Mutating a minibinder against LptC

The target is the LPS export ABC transporter periplasmic protein LptC from Chitinophaga.

Target sequence: MKRTLYILLLALVASGCENDIKTIMEMDQKAAGVEKGAGISIIYSQKAKVTAKLTADSMQRHLESPTYLEFTHGLHIDVYDSTGAITSTVDARHGKYFDGSADVNLWDHVVVKNVKEQRLDARTLNWDSKKQVFTTNDSVRIVSSRTDTLWGTGLESNQDFTNYKILHPSGPFTIHDQDSTGVATDSTEAQE

Starting binder sequence: NLDIDVPPEPTMMDKLEIMLRVLIAAMDRARELGLVGERVTISYRFENGRVVDPEFIFAPPNQ

The predicted pose of the binder on its target:
């Protein structure tokens, strides 16, 4: 007759963290010094509202020093404002995060977008956590608005793309100054 | 709750770092508990500058 207590107890028994998985997982991960993760979904909430979300299809944690995470099958980040609208996104097909330095290396089709229609495309993009800047030595394209597109090789930028330098600019806007293909440009930084 | 310091006004890259640090902490926790999984699904919330009520799911989403 006092079944109500058991029903409430059943509702409390849902614990999902204690499984005995050491049998299978240890055989694989000990051999490689790597811990694997799949279906990564990380939600960052503040004041009961989601403010960022990270997803990745797979992840490897490399346990040898220096330890790092590697995302081998895509990494996607959404950033939200207080109304729940996306203000920025980051996409890369490959990424690496170093635990000690907090540096991030992204590569293979890197796209960073923000709400002001600014977009960065690059083959590689690195976050220097100490300097708080994005950098790359590879080709980069920055779209500041529908009408402003900048191309070049090499970039240093803050995360909002409001303060950036393209180290070797190229394309229609800068070619006449340097006369030719990008190899002709030495270390002339954005003189004009 | 996890012991991760967070800036009062985190930027996009601050939020990314925090998410990744929480992921590392969840993996460390799983290993300490003998629950290291081949697949990791992590869902957690962050409130008032701290990680609160993390929901770590160390189950194989075998797909």
């Amino acid at each position: 007759m006092k079944r109500t207590l058991y029903i409430l107890l059943l509702a409390l028994v849902a614990s999902g963290c204690e499984n005995d998985i050491k049998t299978i997982m240890e055989m694989d991960q000990k051999a490689a010094g790597v811990e694997k993760g799949a279906g990564i979904s990380i939600i960052y909430s503040q004041k009961a509202k989601v403010t960022a979300k990270l997803t990745a299809d797979s992840m490897q944690r490399h346990l040898e020093s220096p330890t790092y995470l590697e995302f081998t099958h895509g990494l996607h980040i959404d950033v939200y404002d207080s109304t729940g609208a996306i203000t920025s996104t980051v996409d890369a097909r490959h990424g690496k995060y170093f635990d000690g330095s907090a540096d991030v290396n992204l590569w293979d089709h890197v796209v960073v977008k923000n709400v002001k229609e600014q977009r960065l495309d690059a083959r590689t993009l690195n976050w220097d956590s100490k300097k708080q800047v994005f950098t790359t030595n590879d080709s980069v394209r920055i779209v500041s608005s529908r009408t402003d597109t900048l191309w070049g090789t090499g970039l240093e930028s803050n995360q909002d793309f409001t303060n950036y330098k393209i180290l070797h600019p190229s394309g229609p806007f800068t070619i006449h100054d340097q006369d030719s293909t990008g190899v002709a440009t030495d270390s002339t930084e954005a003189q004009e | 709750n996890l012991d991760i310091d967070v800036p009062p006004e985190p930027t996009m890259m601050d939020k990314l770092e925090i998410m990744l640090r929480v992921l590392i902490a969840a993996m460390d926790r799983a290993r300490e508990l003998g629950l290291v999984g081949e697949r990791v699904t992590i869902s957690y919330r962050f409130e008032n500058g701290r990680v609160v009520d993390p929901e770590f799911i160390f189950a194989p989403p075998n797909q």

All structures and binding changes here are computed predictions, not laboratory measurements.

Round 1. Q: The R31H + L35Y variant and the starting design are predicted to bind about equally. True or false? A: True, so the start remains the working design. H31 trades arginine's salt bridge to target E35 for a hydrogen bond, touches target M27 and removes a positive charge near target R61. Y35 reaches target T23 from a loop, and the binder shifts. Gains and losses may cancel.

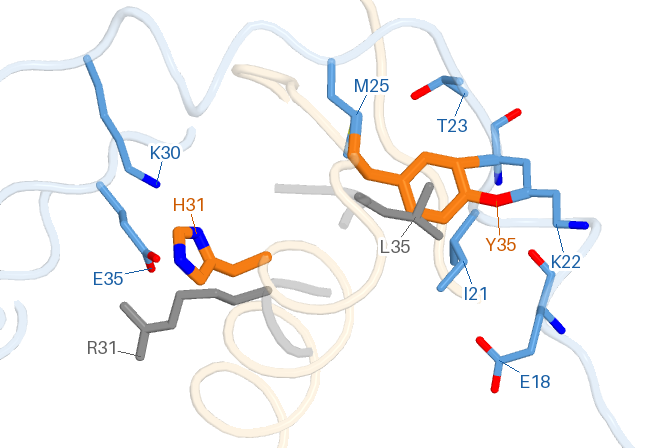
R31H + L35Y near target T23 and E35, with old side chains gray, new ones orange and target residues blue. Dashes in these pictures mark polar contacts in a single prediction; some don't hold up in repeat predictions, and the text doesn't count them.

Round 2. Q: Does F46->V cost any predicted binding? A: No, it brings a large gain and joins the working design. Both residues lie against target Y44 and form a backbone hydrogen bond with target S45, while binder G37 gains one with target K36. The unchanged local contacts explain little, but compact, beta-branched valine may suit this strand better.

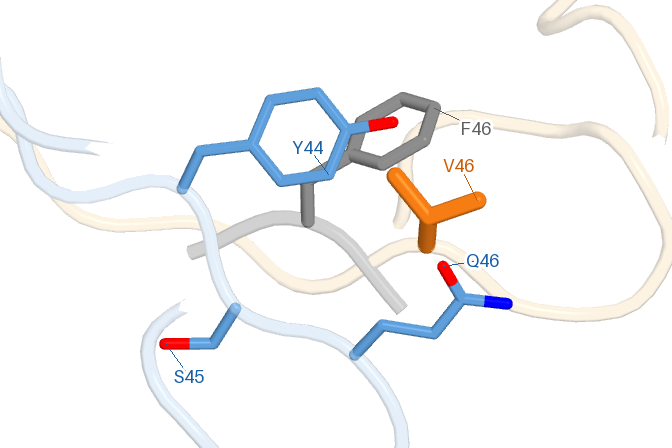
F46->V beside target Y44, S45 and Q46.

Round 3. Q: Is predicted binding better after M13->Y + E17->D + I18->T, or not? A: Better, yes, and all three helix mutations carry forward. Y13 stays against target W127 and F134 and adds a hydrogen bond to the backbone of target A102. The shorter D17 hydrogen-bonds to target Y97, while T18 lets go of target Y44. The new polar bonds may help, but no single mutation can take the credit.

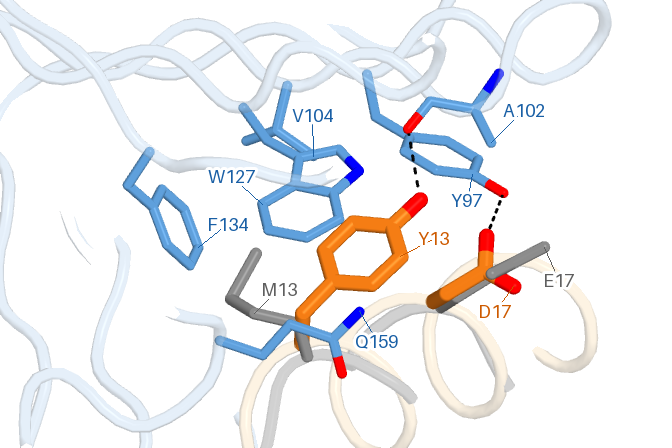
M13->Y + E17->D among target Y97, A102, W127 and F134.

Round 4. Q: The V46->N variant and the working design bind about equally in the model. True or false? A: False; it is predicted to bind worse, so valine stays. Asparagine keeps the backbone bond to target S45 and even hydrogen-bonds to target Y44, but binder V40 switches backbone partner from target G39 to A38. A polar residue less suited to strands may unsettle the pairing.

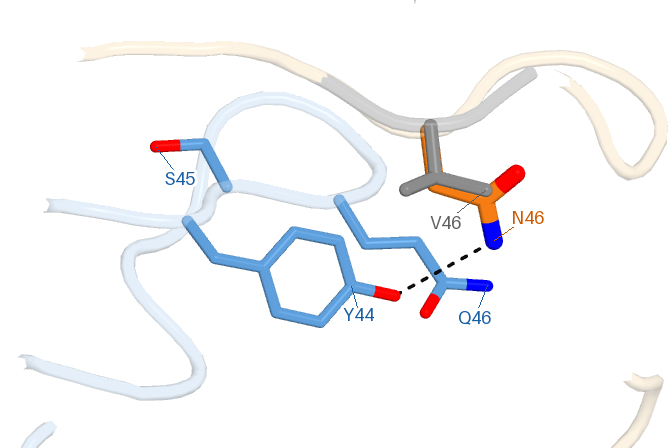
V46->N beside target Y44, S45 and Q46.

Round 5. Q: Does M12->L + Y13->M cost anything in modelled binding? A: No cost; binding holds, though the pair is not adopted. L12 loses methionine's contacts with target V90 and F161. M13 gives up the bond to target A102 but keeps target W127 and F134 and adds V104. Both backbones now bond to target Q159, which may compensate.

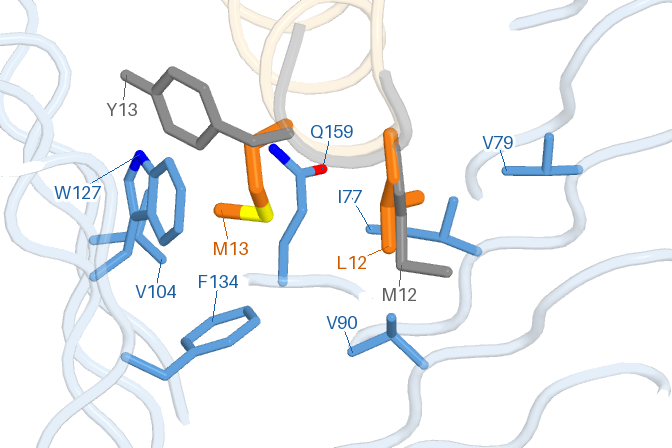
M12->L + Y13->M near target V90, V104, W127, F134 and Q159.

Round 6. Q: Is binding expected to improve after D17->E + L23->K + D28->L, or not? A: Not. It is far worse, and the set is dropped. K23 puts a charge among target I40, I42 and M59 and loses leucine's contacts with target L69 and F71. L28 cannot form the salt bridge to target R61, and E17 loses the hydrogen bond to target Y97. Any of these could contribute.

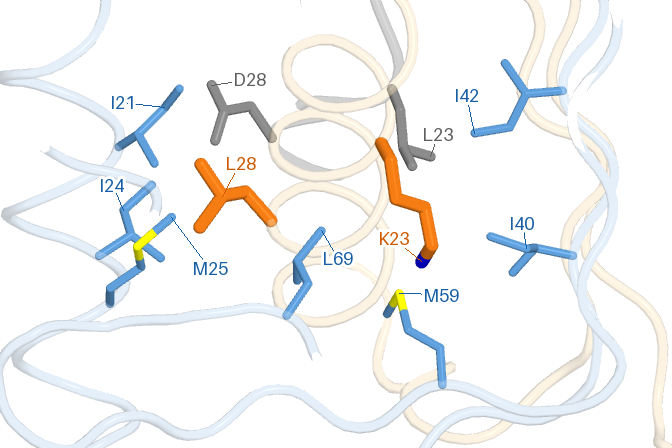
L23->K + D28->L with target I40, I42, M59 and L69.

Round 7. Q: L23->Y + G37->I leaves predicted binding about the same. True or false? A: False; it is worse, and the working design stands. Y23 stays in the hydrophobic patch but loses target F71, perhaps because its bulky, polar-tipped ring fits poorly. In the loop, I37 touches target G37 and I40, and its backbone bond moves from target K36 to A38. The two effects cannot be separated.

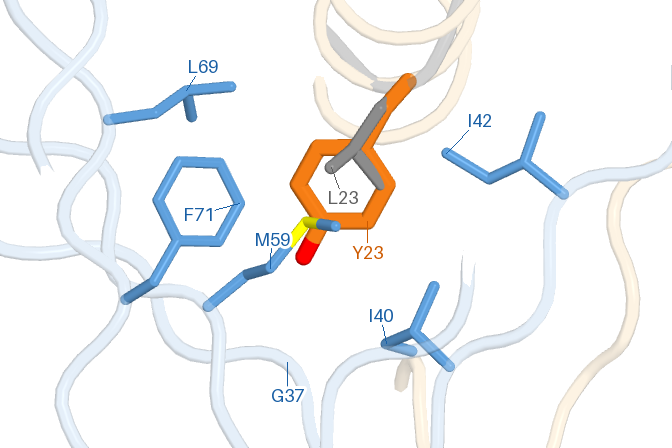
L23->Y among target I40, I42, M59, L69 and F71.

Round 8. Q: Does E38->P + Y44->F cost any computed binding? A: No, it gains binding, and both mutations are kept. Where E38 only grazed target A38, P38 forms a backbone hydrogen bond with it, as does binder V40, although binder G37 loses its bond to target K36. F44 preserves tyrosine's contacts with target I42 and Y44. Proline may steady the loop leading into the strand, but it is not tested alone.

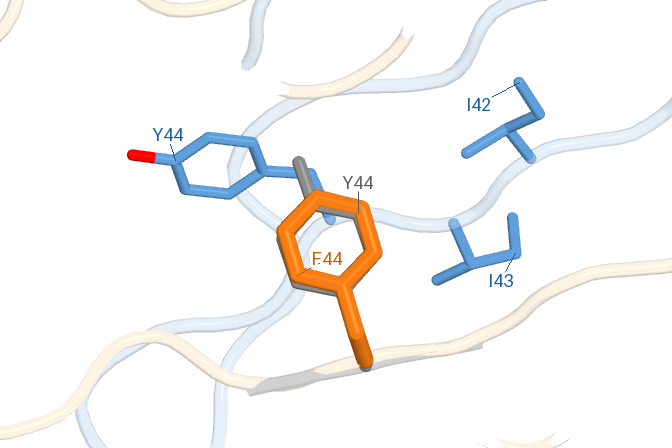
Binder Y44->F beside target I42, I43 and Y44.

Round 9. Q: Is predicted binding better after K15->I, or not? A: Not better; it is about unchanged, and lysine stays. Isoleucine still leans on target Y44 and exchanges target A52 for V79. This helix position seems to use the side chain's carbons more than its charge.

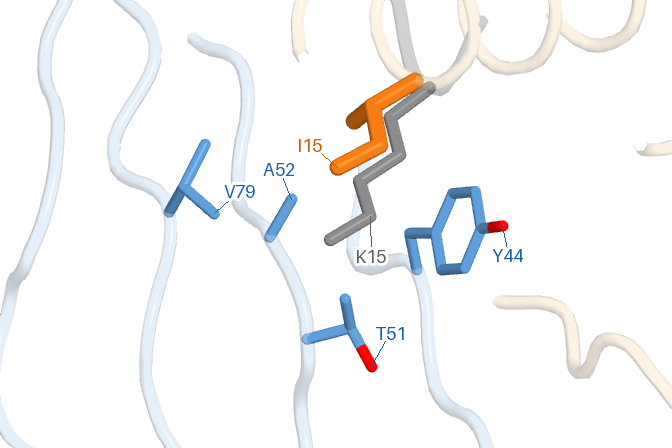
K15->I near target Y44, A52 and V79.

Round 10. Q: The V36->S variant is expected to bind about as well as the working design. True or false? A: True, and it is not adopted. Neither residue makes a lasting target contact from this loop, which probably explains why a polar replacement matters so little.

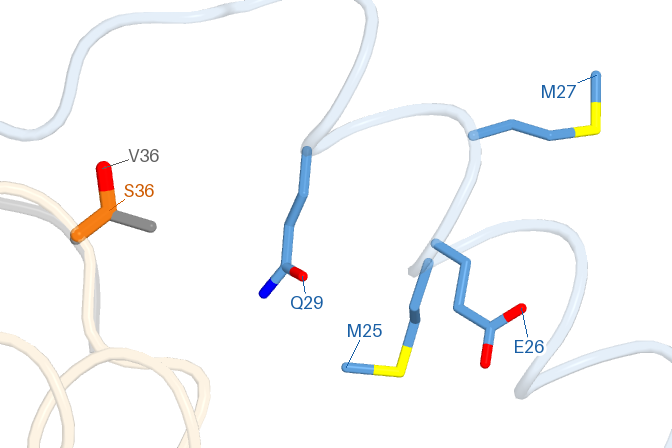
V36->S with target M25, E26, M27 and Q29.

Round 11. Q: Does R45->N cost anything in predicted binding? A: No cost; binding holds, and the working design keeps arginine. Either residue only brushes target S45, so the charge at this strand position appears dispensable.

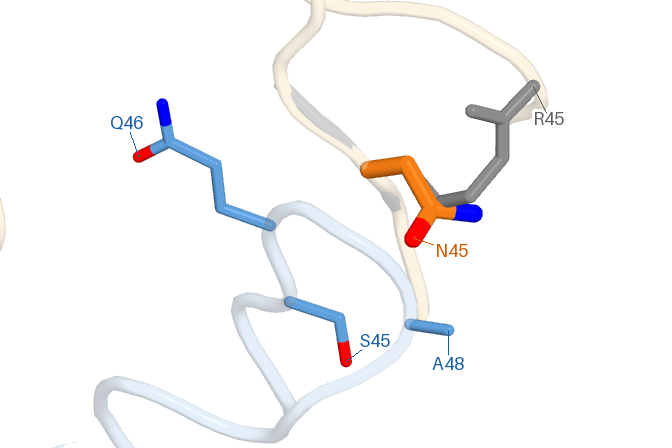
R45->N near target S45, Q46 and A48.

Round 12. Q: Is modelled binding better after M12->L + Y13->M + I42->V, or not? A: Not better; it stays level, and nothing carries forward. L12 retains target V79 and V90 but loses F161. M13 gives up tyrosine's hydrogen bonds to target A102 and W127 while staying against the aromatic rings. V42 keeps the backbone bonds to target S41 and I43 and still touches target I42. These hydrophobic replacements apparently preserve enough of the fit.

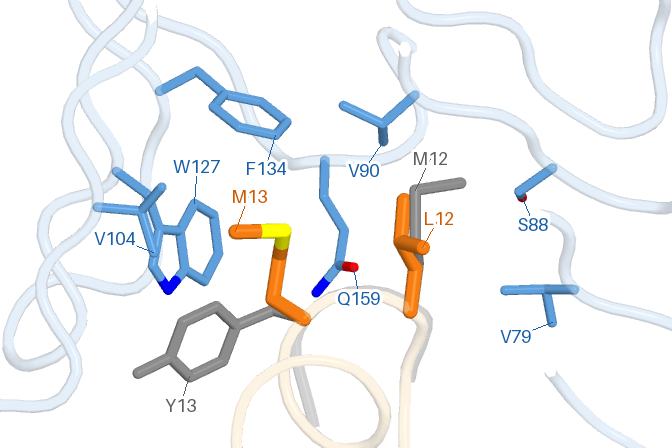
M12->L + Y13->M among target V79, V90, W127 and F134.

Round 13. Q: T11->V + L20->Y + I42->L makes little difference to predicted binding. True or false? A: False; it is worse and is set aside. V11 lacks threonine's hydroxyl and loses the hydrogen bond to target Q159. Y20 meets target L54, L69, F71 and Y97 as leucine did, but may crowd them. L42 keeps its strand pairing, though binder F44 loses target I42. No one cause is isolated.

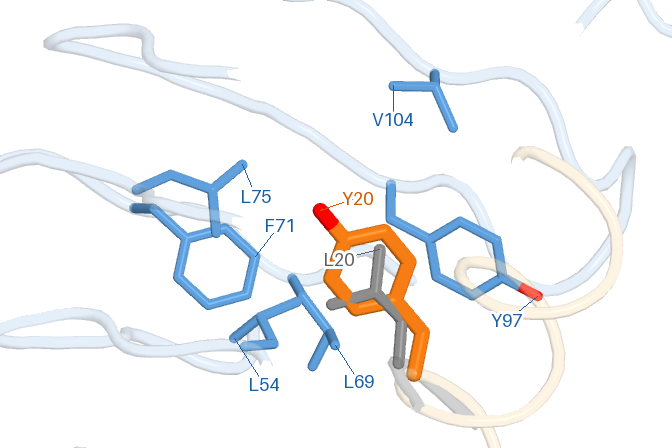
L20->Y among target L54, L69, F71 and Y97.

Round 14. Q: Does Y13->M + I24->Q + A25->E cost any expected binding? A: No, it holds about steady, and the working design is unchanged. M13 again loses tyrosine's hydrogen bonds. Q24 leaves target Y97 but hydrogen-bonds to target R61 and D99, suggesting that this partly charged site accepts a polar residue. Binder position 25 has no stable target contact either way.

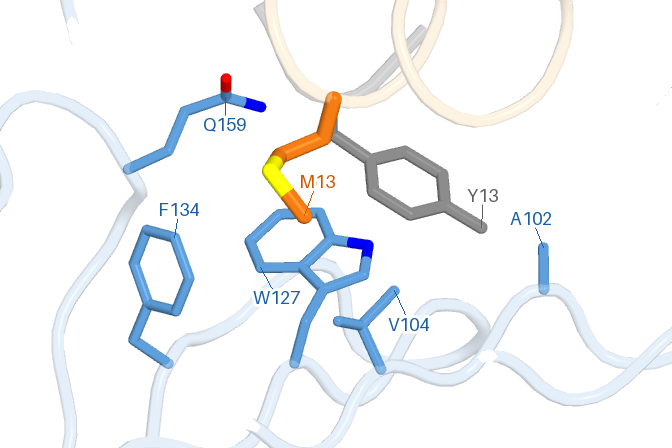
Y13->M near target A102, V104, W127, F134 and Q159.

Round 15. Q: Is computed binding better after I42->S, or not? A: Not better; it is much the same, so isoleucine remains. Serine loses side-chain contact with target I42 but keeps the backbone bonds to target S41 and I43. The backbone seems to matter most here.

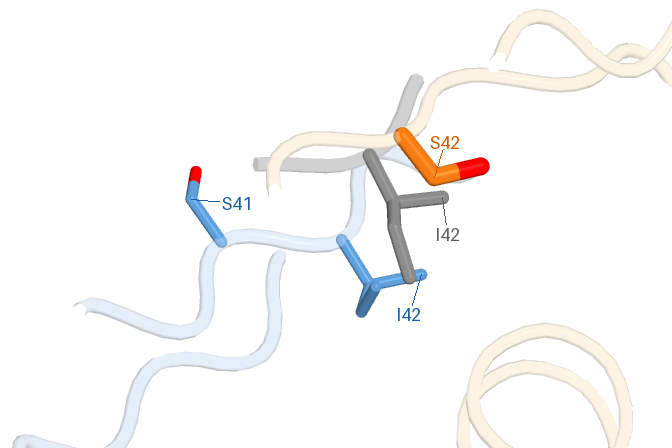
Binder I42->S beside target S41 and I42.

Round 16. Q: The I24->M variant roughly matches the working design in predicted binding. True or false? A: True, and isoleucine is retained. Methionine keeps target L69 and D99 and trades target Y97 for R61, to which its backbone also hydrogen-bonds. As with glutamine, one set of contacts appears to substitute for another.

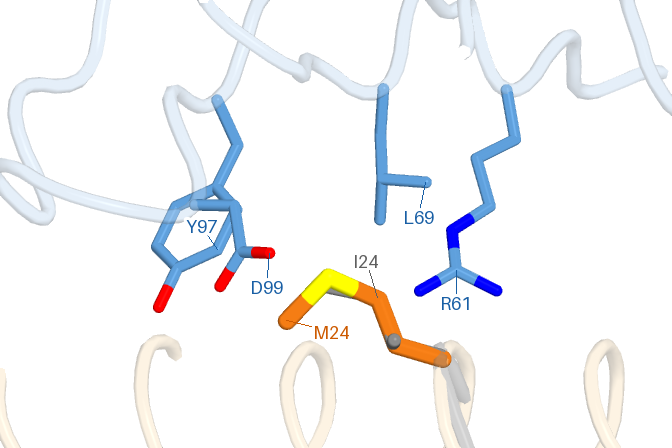
I24->M among target R61, L69, Y97 and D99.

Round 17. Q: Does L23->F + R39->P + F44->I cost any modelled binding? A: Yes, a great deal, and the set is rejected. F23 loses target F71, and I44 loses contact with target Y44 and the backbone bond to target S45. The binder shifts, and its P38 and V40 both come unpaired from target A38. Proline at 39 may distort the strand, but the other mutations could matter as much.

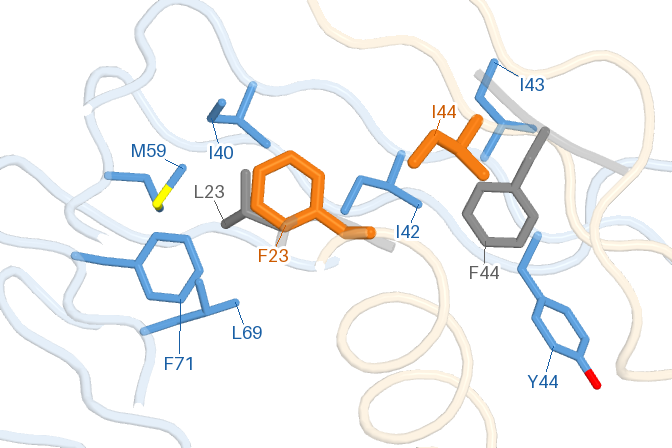
L23->F + F44->I near target I40, I42, Y44, M59 and F71.

Round 18. Q: Is predicted binding better after L23->Y + M27->I + V46->N, or not? A: Not. It is far worse, and the working design stands. The variant cannot be placed reliably on the target, so its contacts offer no explanation. Beforehand, binder L23 and M27 both touched target M59, and binder V46 lay against target Y44 and Q46. V46->N alone was unfavorable in round 4 and may contribute again.

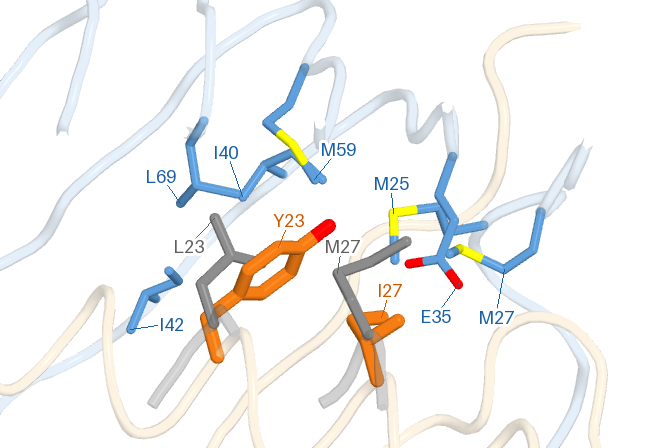
L23->Y + M27->I with target E35, I40, I42, M59 and L69.

The best design overall comes from round 8 and carries M13->Y + E17->D + I18->T + E38->P + Y44->F + F46->V. It is predicted to bind far better than the start, with a confidently modelled interface.

Final binder sequence: NLDIDVPPEPTMYDKLDTMLRVLIAAMDRARELGLVGPRVTISFRVENGRVVDPEFIFAPPNQ

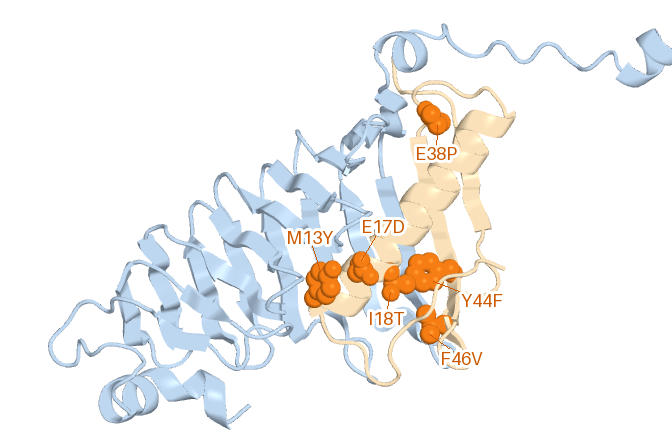
The whole final complex, with the target pale blue, the binder pale orange and side chains that differ from the start as orange spheres.

The predictions favor a binder that lays a hydrophobic helix across the target's sheet and pairs a strand with its edge. On the helix, M19, L20 and L23 cover the patch formed by target I40, I42, L54, M59, L69 and F71. Leucine is the best-supported choice at 20 and 23. Near the helix's start, methionine or leucine serves at 12, and tyrosine or methionine at 13 against target W127 and F134. Polar groups border this core: binder T11 and D17 hydrogen-bond to target Q159 and Y97, and binder D28 and R31 form salt bridges with target R61 and E35.

Along the binder's strand, the predictions favor intact backbone pairing with target A38, S41, I43 and S45, with proline just ahead of the strand at 38 and an aromatic ring at 44. Valine at 46 has the clearest support, outranking both phenylalanine and asparagine in single mutations. Binder positions 15, 24, 25, 36 and 45 tolerate the replacements tried, and 42 accepts valine or serine.

The predictions argue against charged or aromatic residues at binder position 23, tyrosine at 20, proline at 39, and hydrophobic replacements for T11 or D28. Each of these appeared only alongside other mutations, so those cautions remain inferences.